The target is the group 1 truncated hemoglobin of an Oxalobacteraceae bacterium.

Target sequence: MRCFKQTTLRRWGRMLAAVALLAGCAATQSPATLYERLGGLPAITALVDKSVDRHVADPRTHHTFDGINLKALKASIVSQVCNASGGPCKYEGATMIEAHRELAITPLQFDVVIGHIRASLDELHVGAREQQELLQIILPMKPDIVGH

Starting minibinder sequence: MSMSEMRRELRRKYREELRKKMDDYIRDNSNGDEELIRKARELKRKMLINFDAGSDPPISELPEDGDLEELEGRLERMMRKMERQFKREMRKL

Co-folded model of the target and the binder:
Amino acid sequence: MRCFKQTTLRRWGRMLAAVALLAGCAATQSPATLYERLGGLPAITALVDKSVDRHVADPRTHHTFDGINLKALKASIVSQVCNASGGPCKYEGATMIEAHRELAITPLQFDVVIGHIRASLDELHVGAREQQELLQIILPMKPDIVGH
Amino acid sequence: MSMSEMRRELRRKYREELRKKMDDYIRDNSNGDEELIRKARELKRKMLINFDAGSDPPISELPEDGDLEELEGRLERMMRKMERQFKREMRKL
């Protein structure tokens, strides 16, 4: 039962209005976490799948993925995004500095990766607010990723 | 130290051991050839990416209590397998 019945409002005045707001079906608020607003694991899995496929197909980044276990990589990134967006997953992998040590990732390569993430978010019809919140998590990682 | 933190430290331990084994092999087997060293370092980086991805299992596959010994055994086997693979691939360079 997700709706508060209007008849209760008439008998309790201002206090009932506050209760009705708490119980009303029209008060189905956006989920509190970014994870939930993205659509949980199915949506994050689709996002990661599309983003990694774009990286692999792009001549500017594809060579870094030769010989990489893409299934395992995608699963690890899903765990990281799930954790970082407030989901139930635990990310126990390497830190961003450790994971990118000696890869010599350039600012151009980083920007290409961000572009692919944006394109994947658009293709999946993720709302502008959720896209910005996710990018605000990822973009500060740039100093830990580039130039190591 | 939490169980999550202990698992992370185990992953870090074997990752660094693998990195060191690969660095030692490059040093001992490149004979100062800078082109070979560059190619071997690129291969090393890819091996570390695969180690990182393979050592972070999905949440549904996390073992219960007592998993540190099982995790350590898995990490050691993975590290040794990847060290052998690195040596094989480096000989092709």
């Amino acid at each position: 039962m997700r709706c508060f019945k209007q008849t209760t409002l008439r008998r309790w005045g201002r206090m009932l209005a506050a209760v009705a707001l708490l119980a009303g079906c029209a008060a189905t608020q956006s989920p509190a976490t970014l994870y939930e607003r993205l659509g949980g694991l199915p949506a994050i899995t689709a996002l990661v799948d599309k983003s990694v496929d774009r990286h692999v197909a792009d001549p500017r980044t594809h060579h870094t993925f030769d010989g990489i276990n893409l299934k395992a990589l995608k699963a690890s990134i899903v765990s990281q995004v799930c954790n970082a967006s407030g989901g139930p997953c635990k990310y126990e992998g390497a830190t961003m500095i450790e994971a990118h040590r000696e890869l010599a990732i350039t600012p151009l390569q980083f920007d290409v990766v961000i572009g692919h993430i944006r394109a994947s978010l658009d293709e999946l019809h993720v709302g502008a607010r959720e896209q910005q919140e996710l990018l605000q998590i990822i973009l500060p990682m740039k100093p830990d990723i580039v130039g190591h | 130290m939490s169980m999550s933190e202990m698992r992370r430290e185990l992953r870090r331990k074997y990752r660094e051991e693998l990195r060191k084994k690969m660095d030692d092999y490059i040093r001992d087997n490149s004979n100062g050839d800078e082109e070979l060293i560059r190619k071997a370092r690129e291969l090393k980086r890819k091996m570390l990416i695969n180690f990182d991805a393979g050592s972070d299992p999905p949440i549904s596959e996390l073992p219960e209590d007592g998993d540190l010994e099982e995790l350590e055994g898995r990490l050691e086997r993975m590290m040794r397998k990847m060290e052998r693979q690195f040596k094989r691939e480096m000989r092709k360079l």

All structures and binding outcomes described here are computational estimates, and none has been measured.

In the first round, D52E/L62M in the binder is expected to lower affinity for the target sharply. Asp52 in helix 2 only grazes the target's Ala94 and Ala99, and Leu62 in a loop grazes its Glu92. The variant cannot be placed reliably on the target, a change these faint contacts do not explain. The starting design remains the parent, the best design so far.

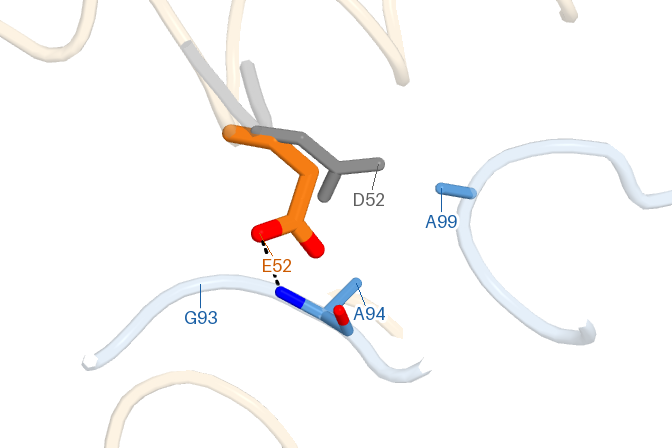
D52E near target Gly93, Ala94 and Ala99, with the old side chain in gray, the new one in orange and target residues in blue. Throughout, dashed lines are the polar contacts of just the one model drawn; a bond that most other predictions lack is treated as absent in the text.

Due to K44R/K46D in round 2, the predicted interaction is undermined. In helix 2 of the parent, Lys44 forms a salt bridge with target Glu102, while Lys46 hydrogen-bonds to the target backbone at His63 and Asp66 and rests against Thr64, Asp66 and Ile68. No dependable binding mode emerges for the variant. Arginine preserves the charge at position 44, so the acid introduced near target Asp66 is the likelier cause.

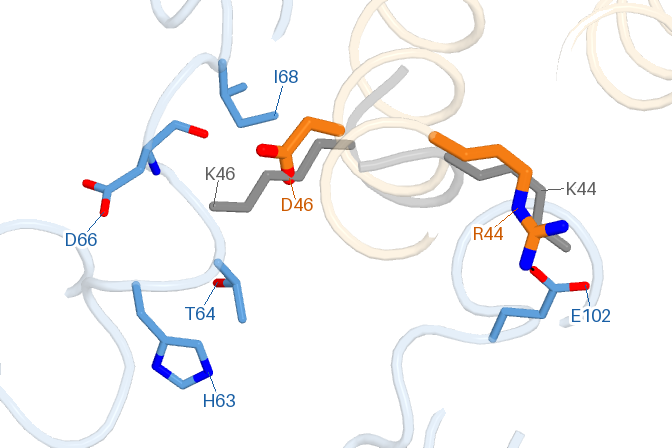
K44R/K46D with target His63, Thr64, Asp66, Ile68 and Glu102.

According to the prediction for round 3, the D56Q/P57L variant binds the target better than the parent. At the end of binder helix 2, Asp56 hydrogen-bonds to target Ser76 and the Glu92 backbone. Gln56 instead bonds to the target backbone at Lys90, Glu92 and Gly93, still lying against Tyr91. A longer, neutral amide may suit this loop better than an acid, although the adjacent P57L, with no lasting contact before or after, could also contribute. Both substitutions are carried forward.

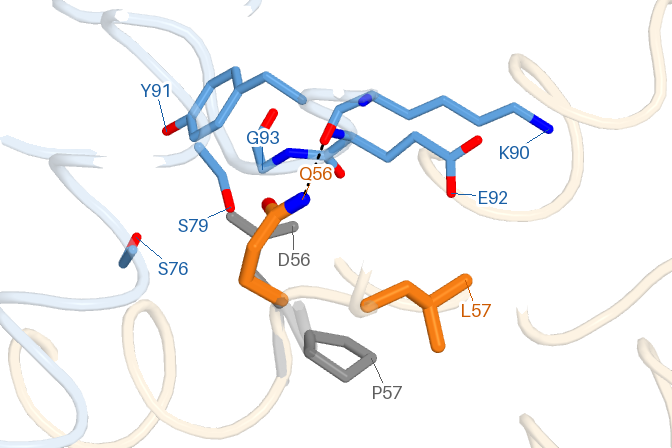
D56Q/P57L with target Ser76, Lys90, Tyr91, Glu92 and Gly93.

In round 4, N50D/D52R in binder helix 2 is expected to reduce affinity greatly. The parent's Asn50 lies against target Ile68 and hydrogen-bonds to the backbone of Gly67 and Asn69. Aspartate lacks the amide's hydrogen-bond donor, while arginine at position 52 adds bulk and reverses the charge. Either could be why the variant has no reliably modelled complex.

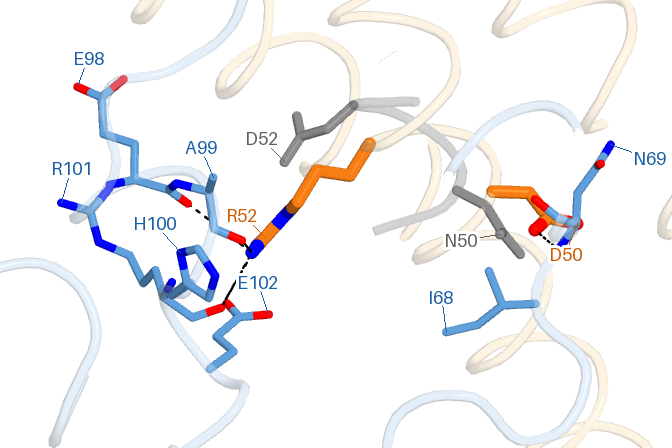
N50D/D52R with target Ile68, Asn69 and the stretch from Glu98 to Glu102.

With K46E/L57I in round 5, the modelled interaction is weakened. Binder Glu46 still touches target Asp66 and Ile68, but loses the lysine's backbone hydrogen bonds and its contact with Thr64. Neither residue at loop position 57 engages the target consistently, so the loss probably reflects a carboxylate's inability to donate those bonds.

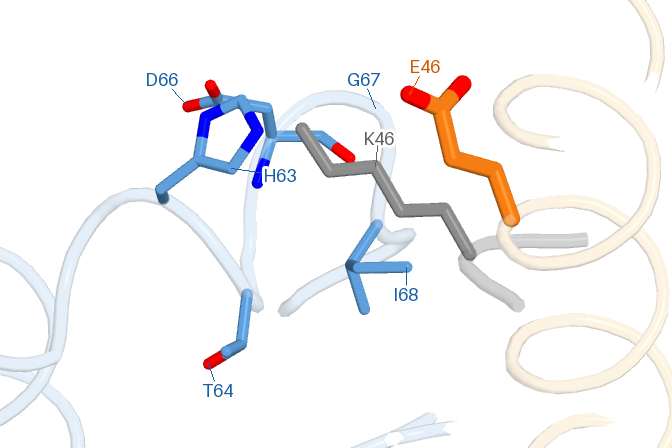
K46E with target His63, Thr64, Asp66 and Ile68.

The N50L/Q56Y variant of round 6 is predicted to bind far worse than the parent. It removes the binder amides that bond to the target backbone around Gly67 and Glu92, and its position on the target becomes uncertain. Leucine's side chain cannot form hydrogen bonds and tyrosine may be too bulky, but their effects cannot be separated.

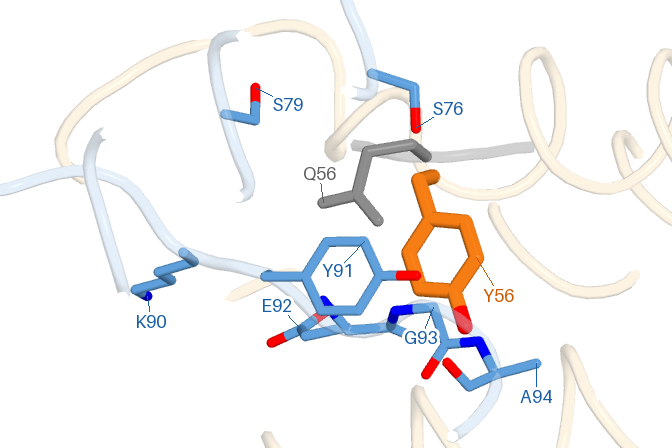
Q56Y, with the variant laid onto the parent's pose, near target Ser76 and Lys90 to Ala94.

In round 7, K46N/A53T in binder helix 2 is expected to lower affinity. Asn46 keeps the bond to the target's Asp66 backbone and the contact with Ile68, but no longer reaches His63 or Thr64. Binder Thr53 extends alanine's contact with target Ala72 to Leu73 and Ser76. Elsewhere, binder Gln56 gains contacts, while Arg8 loses its packing against target Glu92. The shorter reach at position 46 may be responsible, though crowding by threonine is also possible.

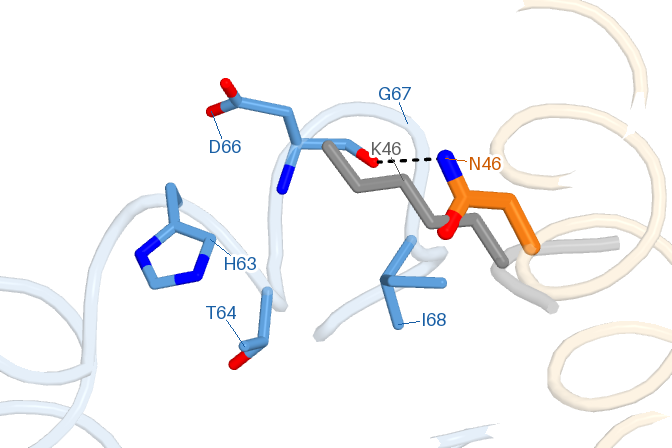
K46N with target His63, Thr64, Asp66 and Ile68.

Under R19L/Q56N in round 8, the computed interaction is essentially undisturbed. In binder helix 1, Leu19 replaces a salt bridge to target Glu102 with simple packing. Asn56 trades glutamine's backbone bonds for a hydrogen bond to target Ser76 and stays against Tyr91. Both positions seem to allow alternatives, unless the two effects cancel, and the parent is retained.

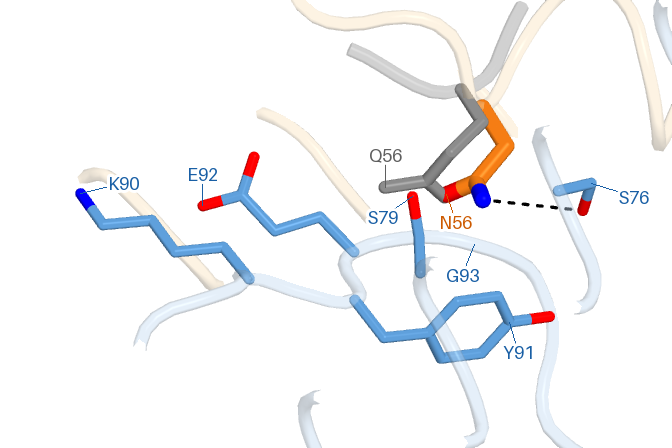
Q56N with target Ser76 and Lys90 to Gly93.

According to the prediction for round 9, the S4H/R7A variant binds worse than the parent. Near the start of binder helix 1, Ser4 hydrogen-bonds to target Glu92 and Arg7 forms a salt bridge with it. His4 merely brushes the target, and Ala7 makes no persistent contact. Binder Arg8 acquires a bridge to Glu92 as Arg11 loses its own, suggesting that rearrangement around this acid does not make up the loss.

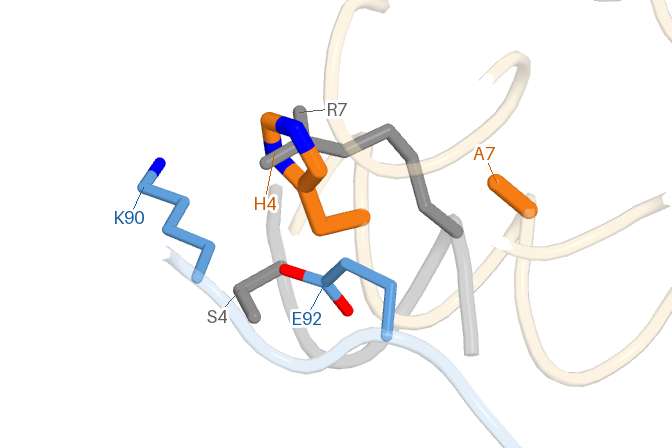
S4H/R7A with target Lys90 and Glu92.

In round 10, R45I/A53S in binder helix 2 is expected to raise affinity. Ile45 lies against target Glu102 and Leu103 just as arginine does, and Ser53 keeps alanine's contact with target Ala72. A compact hydrophobic side chain may suit Leu103, but the unchanged contacts leave the gain unexplained. The variant becomes the parent.

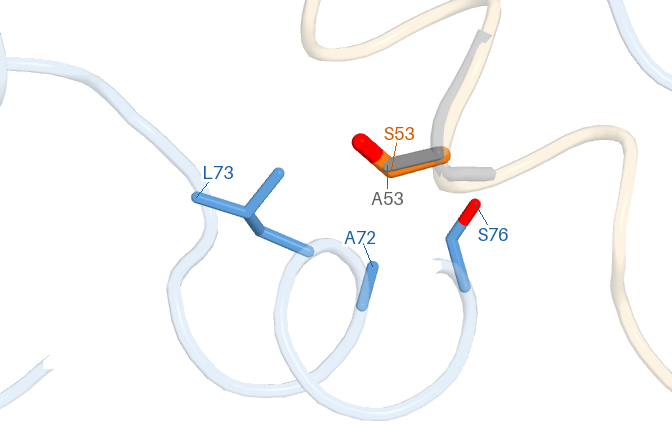
A53S with target Ala72, Leu73 and Ser76.

Due to R19Y/I49Y in round 11, the predicted interaction is severely undermined. Binder Tyr19 replaces the salt bridge to target Glu102 with hydrogen bonds to Arg101 and Glu102. In helix 2, where Ile49 touches target Ile68, Tyr49 also reaches Leu73 and Ala99. Despite the wider contact, a large ring with a polar tip may fit this hydrophobic patch poorly.

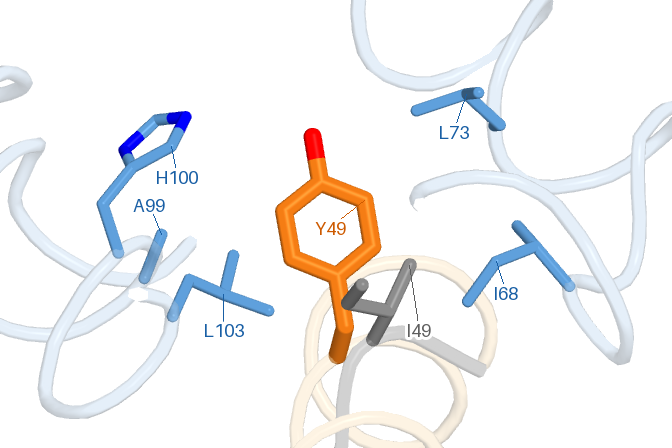
I49Y with target Ile68, Leu73, Ala99 and Leu103.

The R19Y/I59M variant of round 12 is predicted to bind better than the parent. Binder Tyr19 rests on target Arg101 and hydrogen-bonds to Glu102, removing a close approach of positive charges. In the binder loop, Met59 reaches target Lys90, whereas isoleucine has no stable partner. Neither substitution can be credited alone, but the result points to I49Y as the liability in round 11. Both R19Y and I59M are kept.

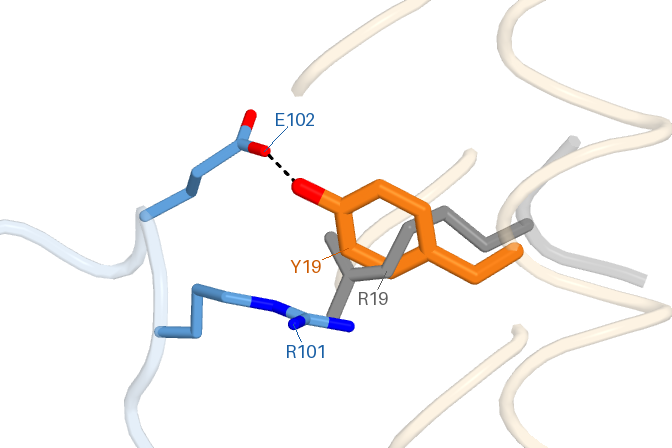
R19Y with target Arg101 and Glu102.

In round 13, R11L in binder helix 1 is expected to lower affinity. Arg11 packs against target Glu92 and pairs with its charge, whereas leucine only touches Gly93. Binder Arg7, Gln56 and Met59 also lose contacts with the same target loop, so the salt bridge may help hold the surrounding interface in place.

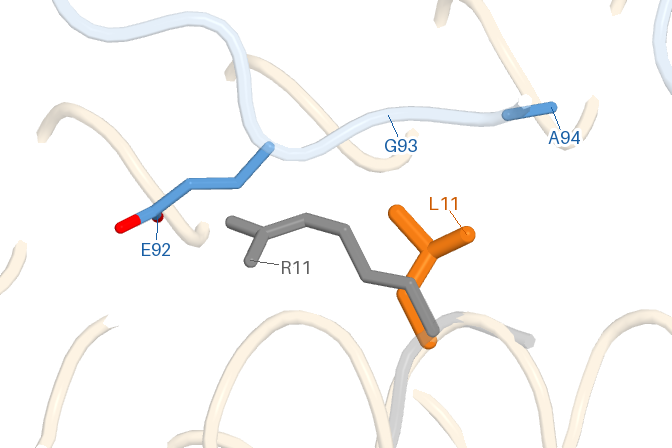
R11L with target Glu92, Gly93 and Ala94.

Owing to R41L in round 14, the modelled interaction is greatly weakened. Arg41 in binder helix 2 makes only glancing contact with target Glu102, yet the leucine variant finds no convincing placement. Positive charge near that acid may matter, but so slight a contact does not account for the size of the effect.

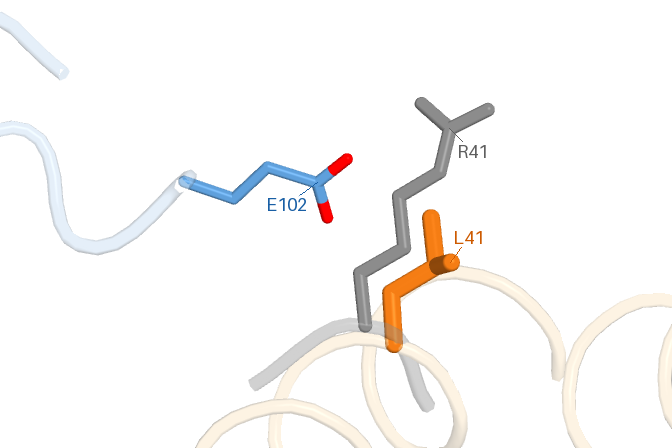
R41L with target Glu102.

According to the prediction for round 15, the D52G variant binds far worse than the parent. Binder Asp52 only skims target Ala94 and Ala99, but replacing it alone leaves the complex poorly defined. Glycine may loosen helix 2. However, the helix-compatible glutamate and arginine also accompany large losses in paired substitutions, which hints at a need for aspartate's particular size and charge.

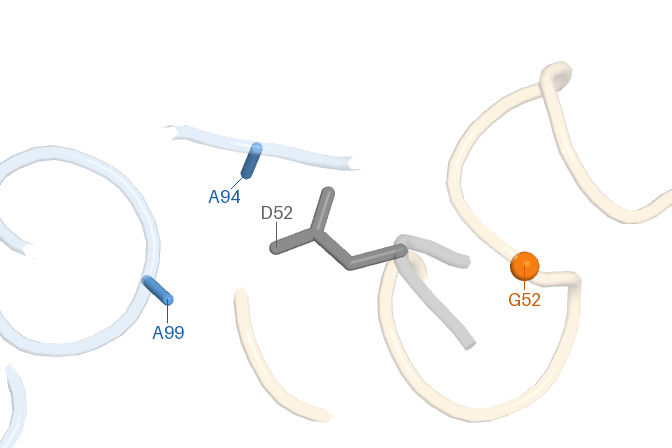
D52G with target Ala94 and Ala99.

In round 16, M22Q in binder helix 1 is expected to raise affinity. Neither side chain contacts the target consistently, so the effect is presumably indirect. Binder Arg15 exchanges a backbone hydrogen bond for a salt bridge with target Glu98, and Asp52 settles against target Gly93. Less favorably, binder Glu16 approaches the like-charged Glu98, while Gln56 and Met59 lose their packing against target Tyr91 and Lys90, respectively. The substitution joins the parent.

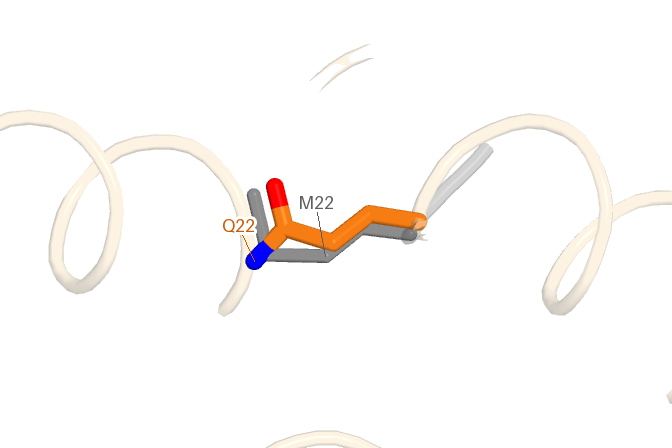
M22Q in the binder, with no target residue close enough to be drawn.

Due to E16R/Q56M in round 17, the computed interaction is strongly undermined. In binder helix 1, Glu16 forms a salt bridge with target Arg101, whereas Arg16 has no lasting partner. Met56 lies along target Tyr91, Glu92 and Gly93 but gives up the hydrogen bond to Ser76, and binder Arg8 and Arg15 lose some contacts with that loop. The charge reversal, the missing amide or both may be responsible.

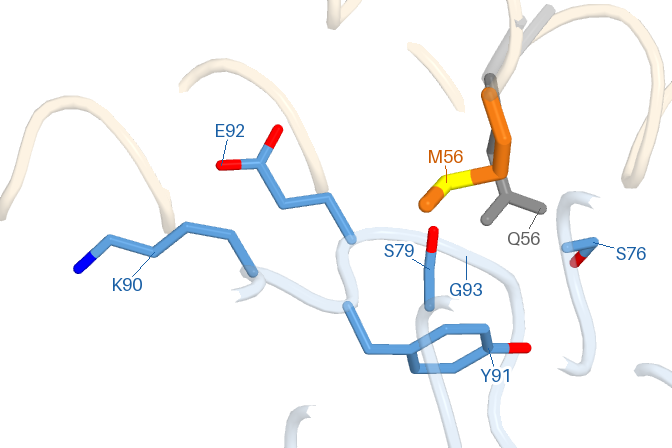
Q56M with target Ser76, Tyr91, Glu92 and Gly93.

The E64D/D67P variant of round 18 is predicted to bind about as well as the parent. Binder positions 64, in a loop, and 67, in helix 3, have no sustained target contact before or after, consistent with the neutral result. Neither substitution is adopted.

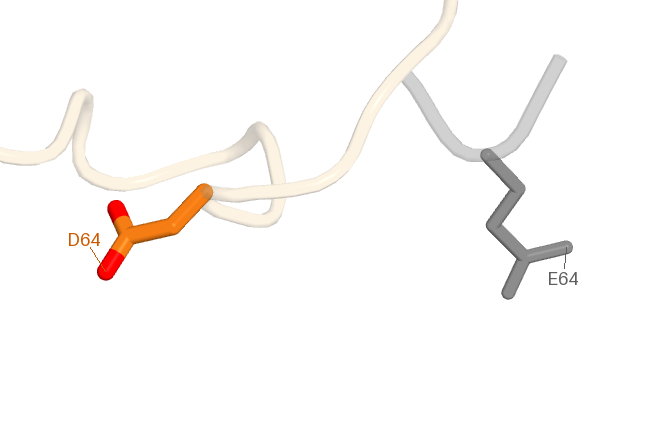
E64D, with the parent laid onto the variant's pose and no target residue close enough to be drawn.

The best design is therefore that of round 16, which carries R19Y/M22Q/R45I/A53S/D56Q/P57L/I59M. It is predicted to bind far better than the starting design, through a confidently modelled interface.

Final sequence: MSMSEMRRELRRKYREELYKKQDDYIRDNSNGDEELIRKARELKIKMLINFDSGSQLPMSELPEDGDLEELEGRLERMMRKMERQFKREMRKL

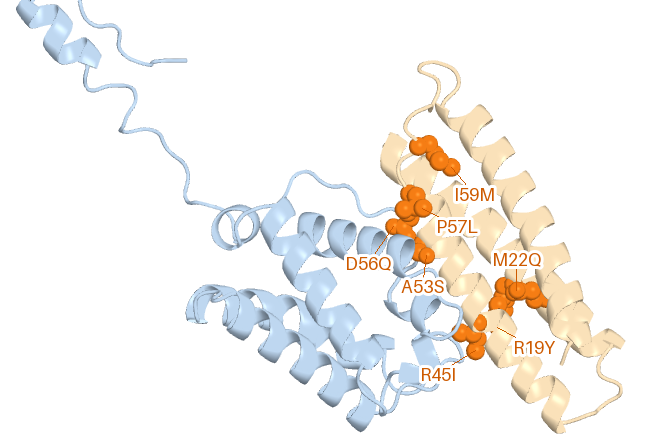
The whole final complex, with the target in pale blue, the binder in pale orange and side chains that differ from the start as orange spheres.

For this target, the predictions favor a binder that meets the exposed glutamates with positive charge. In helix 1, Arg7 and Arg11, supported by Ser4 and Arg8, surround target Glu92, while Arg12 and Arg15 pair with target Glu98. In helix 2, Arg41 and Lys44 pair with target Glu102. The target's Arg101 is met instead by an acid at binder position 16 and a tyrosine at 19.

Along the rest of helix 2, the favored design places isoleucines 45 and 49 on the target patch formed by Leu103 and Ile68, and uses the long Lys46 and the amide of Asn50 to bond to the target backbone between His63 and Asn69. It keeps aspartate at 52, a small residue at 53 and a neutral amide at 56. Away from direct contact, glutamine is preferred to methionine at binder position 22.

The predictions argue most directly against leucine at binder positions 11 and 41 and glycine at 52. Paired substitutions also caution against short or acidic residues at 46, a bulky ring at 49, and loss of the amides at 50 and 56. Neither a wider contact nor a faint one is a safe guide on its own, since the former can accompany weaker predicted binding and the latter can belong to a position that is highly sensitive to change.